The target was the bacterial mRNA interferase RelE.

Target sequence: MHGLAFLPEALAEWNALDKGVRSQFRKALEKRLKSPVVESARLRGDLRECFKIKLQSSGHRLVYTIENDQLVVIVVAIGKRDNLAVYKASTKRLS

Starting antibody Fv: VH: QVQLVQSGAEVKKPGASVKVSCKAFGYTFTDYGMHWVRQAPGQGLEWVGWIKPDDGETNYAQKFQGRVTMTRDTSISTAYMELSRLRSDDTAVYYCARSISLNPLLDIWGQGTMVTVSS VL: DIQMTQSPSSVSASVGDRVTIACRASESNSMQVNWYQQRPGKAPQLLIYAAKFLQSGVPSRFSGSGSGTDFTLTINSLQPEDFATYYCQQDRRPPLTFGGGTKLEIK

Folding the sequences together gives this model.
């Protein structure tokens, strides 16, 4: 099972989430840490080393990458899906 | 303001039990893990175990199996650690500490509860 | 259990010095090492997580590095308030285990 870490900006976003959204992401991350490479969730382009978790009920997205030689999942950004902000933030934080 | 506030110091005799409380403020209690760590006088830090407050699942260090019980009351955002059959080497400060998610790190600590076990 | 071996056990240094504290894991631990500061009579406080990320509010003079088995905490330009004991800790798997601590004394 992979370890879990957050980029500092993602940790701030995590702590600011509404209770229900955070609980849903926590459960989803528990499953992902057992097998974090999910090809259907892989992002494209500049973020092709990243994956997403989406919450249908709230429209939130969580972007993560994997440090394979370190066996750690790193949460890069958390935000709502609608304005591409989470993906733009992810590109900025990884560049 | 996020914080953990623990119950007051306890003095116990060998063979007794102690129950320490840890009340959470300023965050959603059930979204984070709760750990217990102790520190004997002049010594380092020793993990006792953790509880997942949303369903009550626990994990105890083998050293404490059979003597420790961790519980919580979600209606008052409070975690508890009860240690039974106390002996003098259980004398320590007991800390509660919050983990952010999936038990990766201890980001907020309570002030500590001194438990003294003496005849 | 993953054993964490911390060195030195104590160090004495002057204000303005650079101090490095080492921590070795008995198994490869990736980035799953955290660092805590404990001032006398106080609870520990998280300084660094995932080997290298500073907790919110921690001064930039603190830094962490390492992966695998060898990890370091560095304090640049030591300040009087840095008098404390420092602990490394692995969070790869239970039981969570801590290094023995490094007591930093200011000359």
């Amino acid at each position: 099972m992979h370890g879990l870490a957050f980029l500092p900006e993602a940790l701030a976003e995590w702590n600011a989430l509404d209770k229900g959204v955070r609980s849903q992401f926590r459960k989803a991350l528990e499953k992902r840490l057992k097998s974090p490479v999910v090809e259907s969730a892989r992002l494209r382009g500049d973020l092709r080393e990243c994956f997403k978790i989406k919450l249908q009920s709230s429209g939130h997205r969580l972007v993560y990458t994997i440090e394979n030689d370190q066996l750690v999942v790193i949460v890069v950004a958390i935000g709502k899906r609608d304005n591409l902000a989470v993906y733009k933030a992810s590109t900025k934080r990884l560049s | 303001q996020v914080q953990l506030v623990q119950s007051g110091a306890e003095v116990k005799k060998p063979g007794a039990s102690v129950k320490v409380s840890c009340k959470a403020f300023g965050y959603t209690f059930t979204d984070y893990g709760m750990h217990w760590v102790r520190q004997a006088p002049g010594q380092g830090l020793e993990w006792v175990g953790w509880i997942k407050p949303d369903d009550g699942e626990t994990n105890y260090a083998q050293k404490f199996q059979g003597r420790v019980t961790m519980t919580r009351d979600t209606s008052i955002s409070t975690a508890y650690m009860e240690l039974s059959r106390l002996r003098s080497d259980d004398t320590a400060v007991y800390y509660c500490a919050r983990s952010i998610s999936l038990n990766p790190l201890l980001d907020i600590w309570g002030q500590g509860t001194m438990v003294t076990v003496s005849s | 259990d993953i054993q964490m071996t911390q060195s030195p056990s104590s160090v004495s240094a002057s204000v303005g010095d650079r101090v490095t504290i080492a921590c070795r894991a008995s198994e490869s631990n990736s980035m799953q090492v955290n660092w805590y500061q404990q001032r006398p009579g106080k609870a520990p406080q998280l300084l660094i997580y995932a080997a290298k990320f500073l907790q919110s509010g921690v001064p930039s003079r603190f830094s962490g590095s390492g992966s695998g088995t060898d990890f370091t905490l560095t304090i640049n330009s030591l300040q009087p308030e840095d008098f404390a004991t420092y602990y490394c800790q692995q969070d790869r798997r239970p039981p969570l285990t801590f290094g023995g601590g490094t007591k930093l004394e200011i000359k």

Every structure and every effect on binding described here was computed with a predictive model, and none was measured.

Round 1 tried H:Tyr32Arg, and the binder was now predicted to bind RelE far less readily. (H: and L: mark the binder's heavy and light chains, each numbered sequentially; unprefixed residues belong to RelE.) In the starting design, H:Tyr32 in CDR-H1 hydrogen-bonded to Asn15 and Arg22 and also lay against Arg22. With arginine there, the model found no reliable arrangement for the complex. The change probably cost an aromatic surface and put a positive charge beside another one. The starting design remained the current lead.

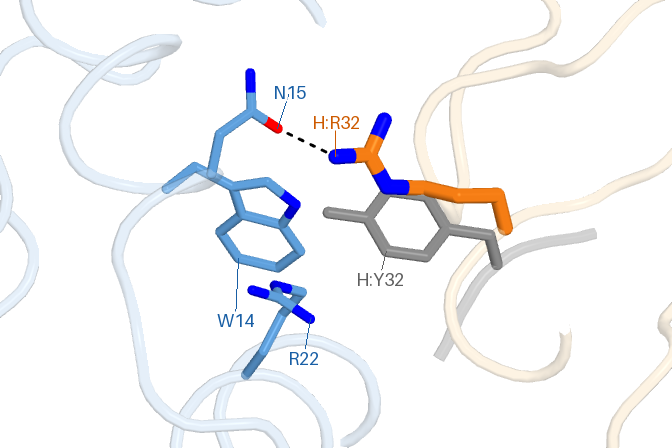
H:Tyr32Arg with RelE Trp14, Asn15 and Arg22, showing the old side chain in gray, the new one in orange and the target's residues in blue. These views use one predicted model apiece and draw its polar contacts as dashes; the description keeps to bonds found in a majority of the models.

When H:Asp54Asn was made in round 2, predicted binding went down. H:Asp54 in CDR-H2 had formed a salt bridge with Arg26, whereas the asparagine variant could not be placed with confidence. Asparagine is almost the same size as aspartate and can still make hydrogen bonds, so the loss pointed to the negative charge as the useful feature. The change was dropped.

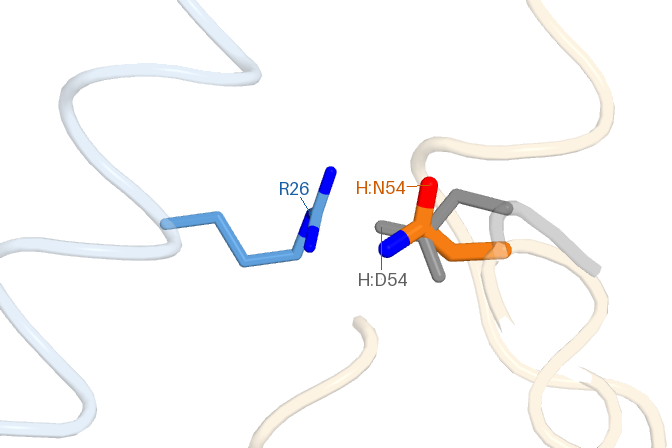
H:Asp54Asn shown with RelE Arg26.

Round 3 compared H:Ser101Tyr with the current lead, and the computed outcome was about flat for binding. H:Ser101 in CDR-H3 had only grazed Trp14, while the tyrosine rested against Arg26. There was evidently room for a much larger side chain, but the added contact brought no clear benefit, and serine stayed.

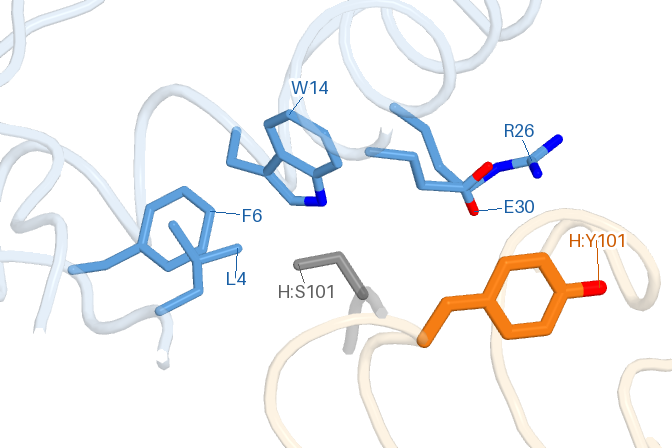
H:Ser101Tyr among RelE Leu4, Phe6, Trp14, Arg26 and Glu30.

According to the prediction in round 4, the H:Asn103Ala variant bound RelE better than the current lead. The asparagine in CDR-H3 had made no consistent contact with the target, and the alanine just brushed Leu4. So slight a contact hardly explained the gain, although a small nonpolar residue may have been easier to accommodate beside a leucine than a polar amide. This variant became the current lead.

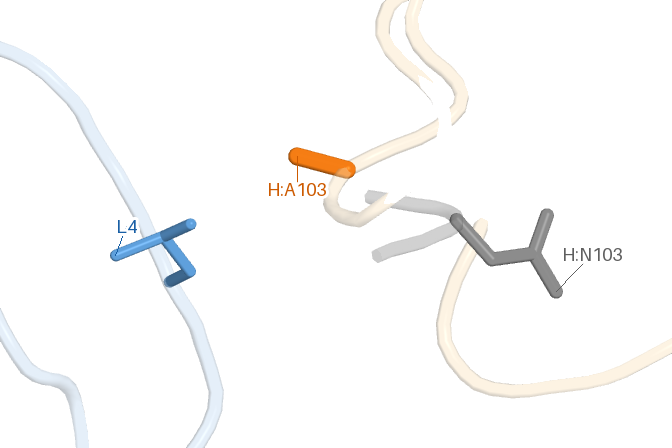
H:Asn103Ala shown with RelE Leu4.

Carrying L:Tyr49Arg in round 5, the modeled complex appeared far less stable than the current lead. Although it is a framework residue, L:Tyr49 had hydrogen-bonded to the backbone of Phe6 and leaned on Leu11. The arginine variant gave no trustworthy structure. Arginine can donate hydrogen bonds too, but its flexible, charged side chain was probably a poor substitute for a ring on this nonpolar patch. Tyrosine was kept.

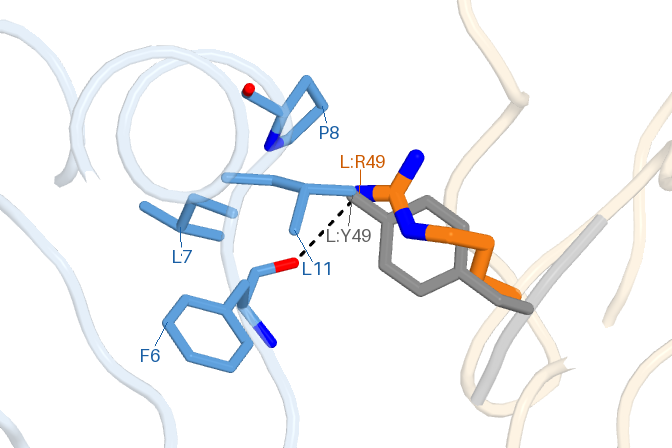
L:Tyr49Arg with RelE Phe6, Leu7, Pro8 and Leu11.

When H:Tyr32His was modeled in round 6, the complex was strongly destabilized. In the current lead, the tyrosine hydrogen-bonded to Asn15 and sat against Arg22; with histidine, the binder's placement became uncertain. Histidine is aromatic, but it is smaller and lacks the far-reaching hydroxyl. Together with the arginine result, this suggested that the site depended on tyrosine's particular combination of ring and reach, and the change was discarded.

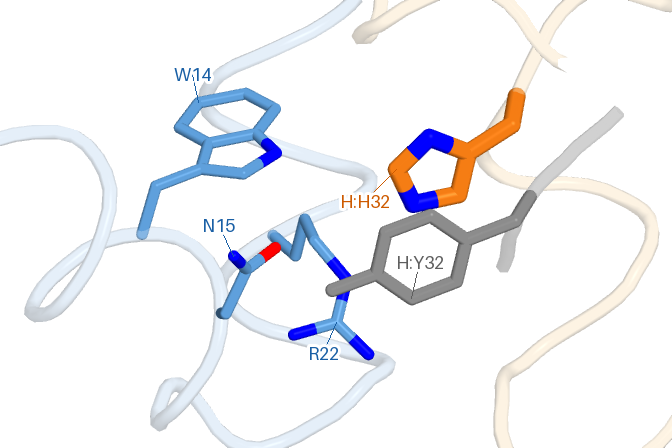
H:Tyr32His with RelE Trp14, Asn15 and Arg22.

Round 7 introduced H:Asp31Phe, and the binder was now expected to bind far less readily. H:Asp31 in CDR-H1 had touched both Lys19 and Arg22 and formed a salt bridge with the latter. No dependable contacts could be read for the phenylalanine. These two basic residues lie on one face of a target helix, and a bulky neutral ring presumably could not replace the charge pairing there. The current lead was unchanged.

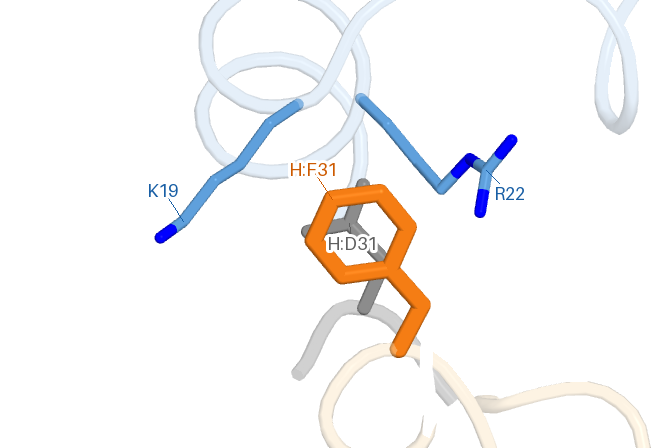
H:Asp31Phe shown with RelE Lys19 and Arg22.

With H:Asp31Gln + H:Arg98Leu made in round 8, predicted binding fell sharply. Glutamine removed the charge that had paired with Arg22, while leucine replaced a CDR-H3 arginine that had only marginal contact with Asn15. The model could not settle on a binding geometry, and neither change was kept. Losing the salt bridge would fit the previous round, but H:Arg98 may also have supported the loop from its base, so the blame could not be assigned to either one.

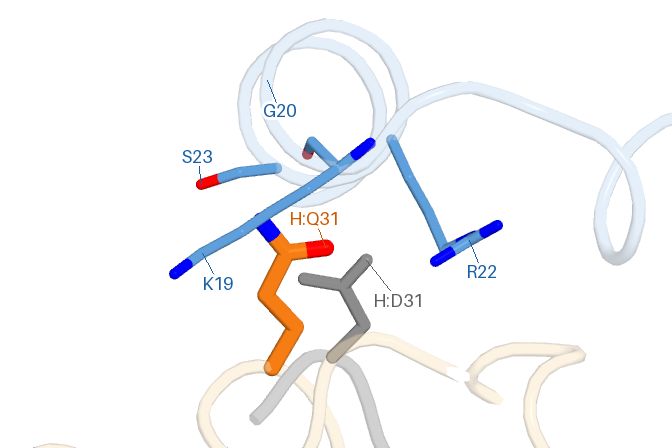
H:Asp31Gln, with the variant laid onto the earlier design's pose, beside RelE Lys19, Gly20, Arg22 and Ser23.

Round 9 set H:Ala103Glu against the current lead, and the computed outcome was strongly negative for binding. Alanine had made light contact with Leu4, and the glutamate variant had no well-defined position on the target. Alanine had now outperformed both asparagine and glutamate, which suggested a spot with little tolerance for larger polar side chains, especially a charged one. It stayed in place.

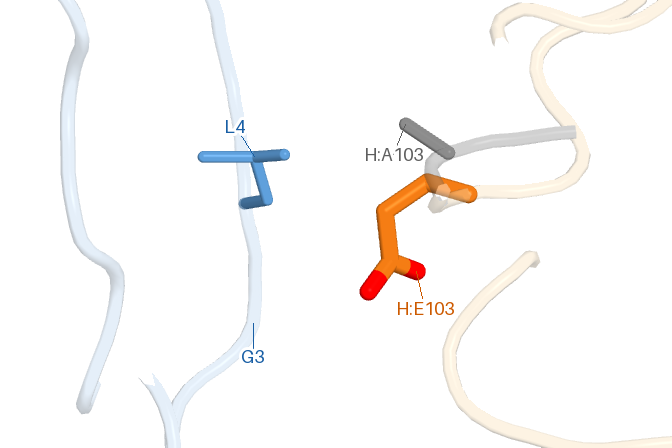
H:Ala103Glu with RelE Gly3 and Leu4.

The prediction in round 10 had the H:Ile100Ser + L:Tyr49Leu variant binding far worse than the current lead. H:Ile100 in CDR-H3 had nestled against Leu11 and Trp14, while L:Tyr49 also contacted Leu11 and bonded to the Phe6 backbone. The new contacts were too uncertain to interpret. Serine offers much less nonpolar surface and leucine has no hydroxyl, so the pair probably eroded the same patch from two sides. Their separate effects were unknown, and both were dropped.

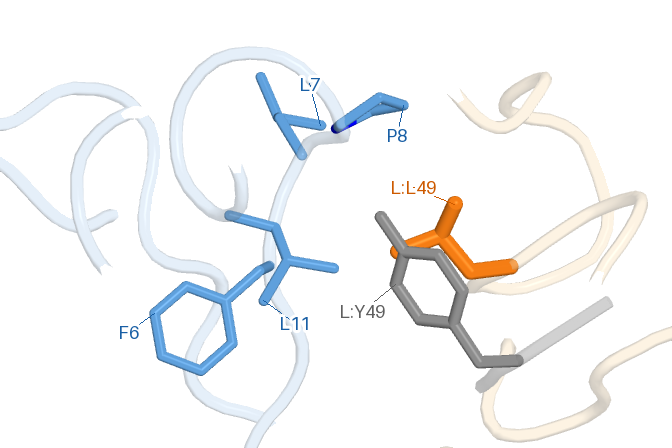
L:Tyr49Leu with RelE Phe6, Leu7, Pro8 and Leu11.

Carrying H:Leu102Lys in round 11, the predicted complex looked far less stable than the current lead. H:Leu102 in CDR-H3 had fitted among Leu4, Arg26, Leu29 and Glu30, between a target strand and a helix. The lysine variant yielded no convincing complex. Although Glu30 might seem a ready partner for lysine, burying a charge between two leucines and close to Arg26 was probably too costly. Leucine was retained.

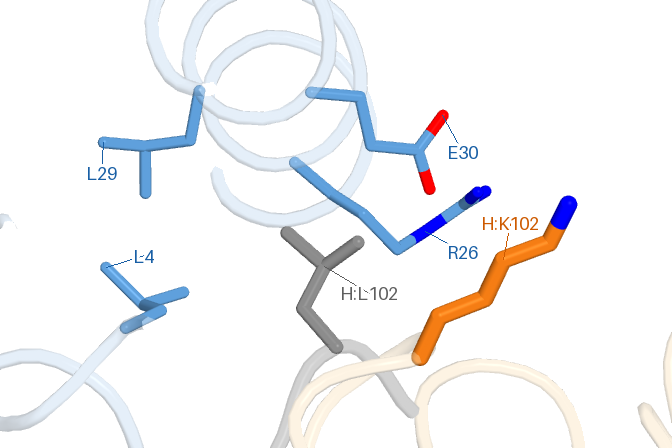
H:Leu102Lys among RelE Leu4, Arg26, Leu29 and Glu30.

When L:Tyr49Lys was modeled in round 12, the complex was severely destabilized. The change removed the ring that met Leu11 and the hydroxyl available to the Phe6 backbone, and the model again failed to position the binder reliably. Both long basic residues had now fared badly here, as had leucine within a pair. That was consistent with a need for tyrosine itself, which stayed.

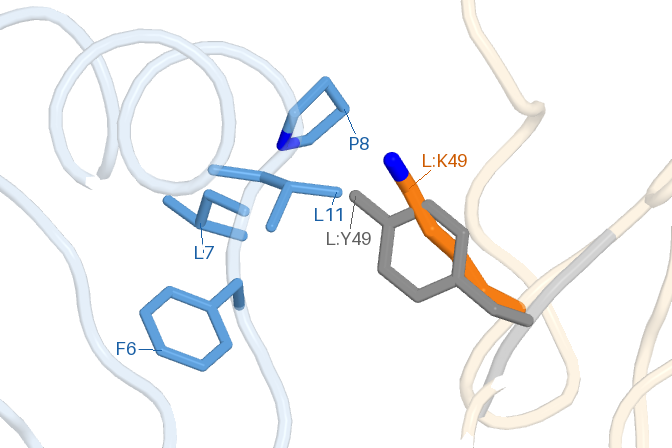
L:Tyr49Lys with RelE Phe6, Leu7, Pro8 and Leu11.

Round 13 brought in H:Ser101Glu, and the binder was now predicted to bind more readily. In the current lead, the serine had barely reached Arg26. Glutamate lay along that arginine and formed a salt bridge with it, joining H:Asp54 as an acidic partner. Tyrosine had also contacted Arg26, in the starting background, without a clear gain, so the charge was the likelier source of the benefit. The change was carried forward alongside H:Asn103Ala.

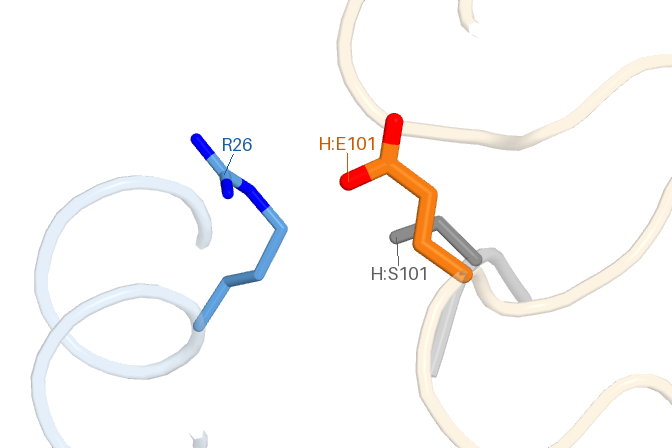
H:Ser101Glu shown with RelE Arg26.

Once L:Asn29Val + L:Phe53Trp was made in round 14, predicted binding went up. Neither asparagine nor valine at that CDR-L1 position held a steady contact with RelE. In CDR-L2, L:Phe53 had covered Leu7 and Pro8, and the larger tryptophan kept both while extending to Phe6 and Ile74. Elsewhere, L:Met31 gained contact with Val72, and L:Arg92 formed a hydrogen bond to the Leu71 backbone. Broader nonpolar coverage by the indole was a plausible explanation, but valine could have helped by reshaping its loop, and neither was tested alone. Both entered the current lead.

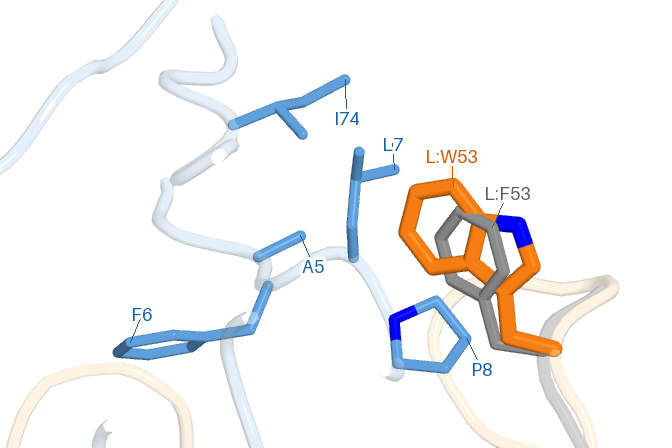
L:Phe53Trp with RelE Ala5, Phe6, Leu7, Pro8 and Ile74.

Round 15 weighed H:Asp54Trp against the current lead, and the computed outcome was negative for binding. Tryptophan still rested on Arg26, but the salt bridge was gone. In addition, H:Glu101 now sat close to the like-charged Glu30, H:Ile100 lost contact with Leu11, and L:Arg92 lost its bond to the Leu71 backbone. As with asparagine, a neutral residue seemed unable to stand in for the acid, and the extra bulk may have shifted the wider interface. Aspartate was kept.

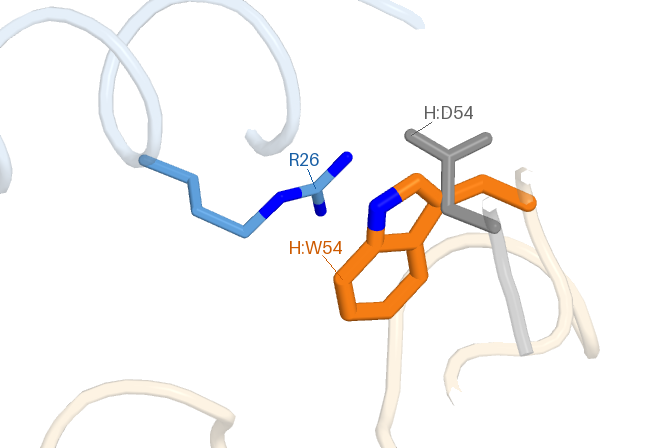
H:Asp54Trp shown with RelE Arg26.

The best design overall was the one from round 14, carrying H:Ser101Glu + H:Asn103Ala + L:Asn29Val + L:Phe53Trp. It was predicted to bind far better than the starting design, although confidence in its modeled interface was only moderate.

Final sequence: VH: QVQLVQSGAEVKKPGASVKVSCKAFGYTFTDYGMHWVRQAPGQGLEWVGWIKPDDGETNYAQKFQGRVTMTRDTSISTAYMELSRLRSDDTAVYYCARSIELAPLLDIWGQGTMVTVSS VL: DIQMTQSPSSVSASVGDRVTIACRASESVSMQVNWYQQRPGKAPQLLIYAAKWLQSGVPSRFSGSGSGTDFTLTINSLQPEDFATYYCQQDRRPPLTFGGGTKLEIK

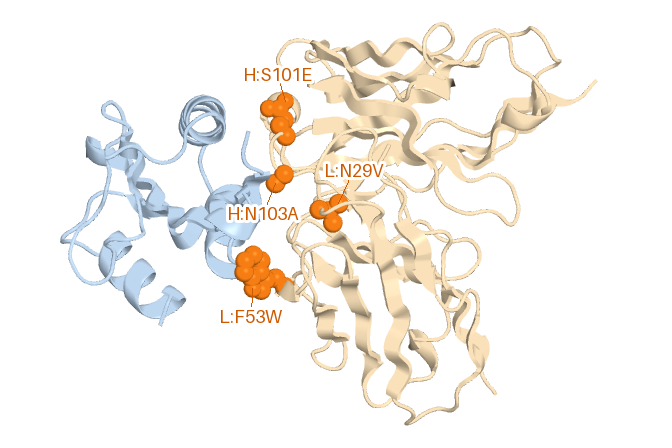
The whole final complex, with RelE in pale blue, the binder in pale orange and the side chains that differ from the start as orange spheres.

Along RelE's helical face, the predictions favored complementary charges: H:Asp31 for Arg22, and both H:Asp54 and H:Glu101 for Arg26. H:Lys52 paired with Glu30, though it was never varied. Beside these, the preferred residue was tyrosine at H:32, lying against Arg22 and bonding to Asn15.

On the neighboring nonpolar surface, they favored leucine at H:102, among Leu4, Leu29 and Leu33, a small alanine at H:103 next to Leu4, and tyrosine at L:49 against Leu11, even though its backbone hydrogen bond was absent from the final model. H:Ile100 and L:Trp53 extended this coverage around Phe6, with support only from paired changes. The things to avoid, by these predictions, were neutralizing the acids at H:31 and H:54, replacing either tyrosine, and putting charge into the nonpolar sites at H:102, H:103 and L:49. Added negative charge was favored only where it had a basic partner within reach.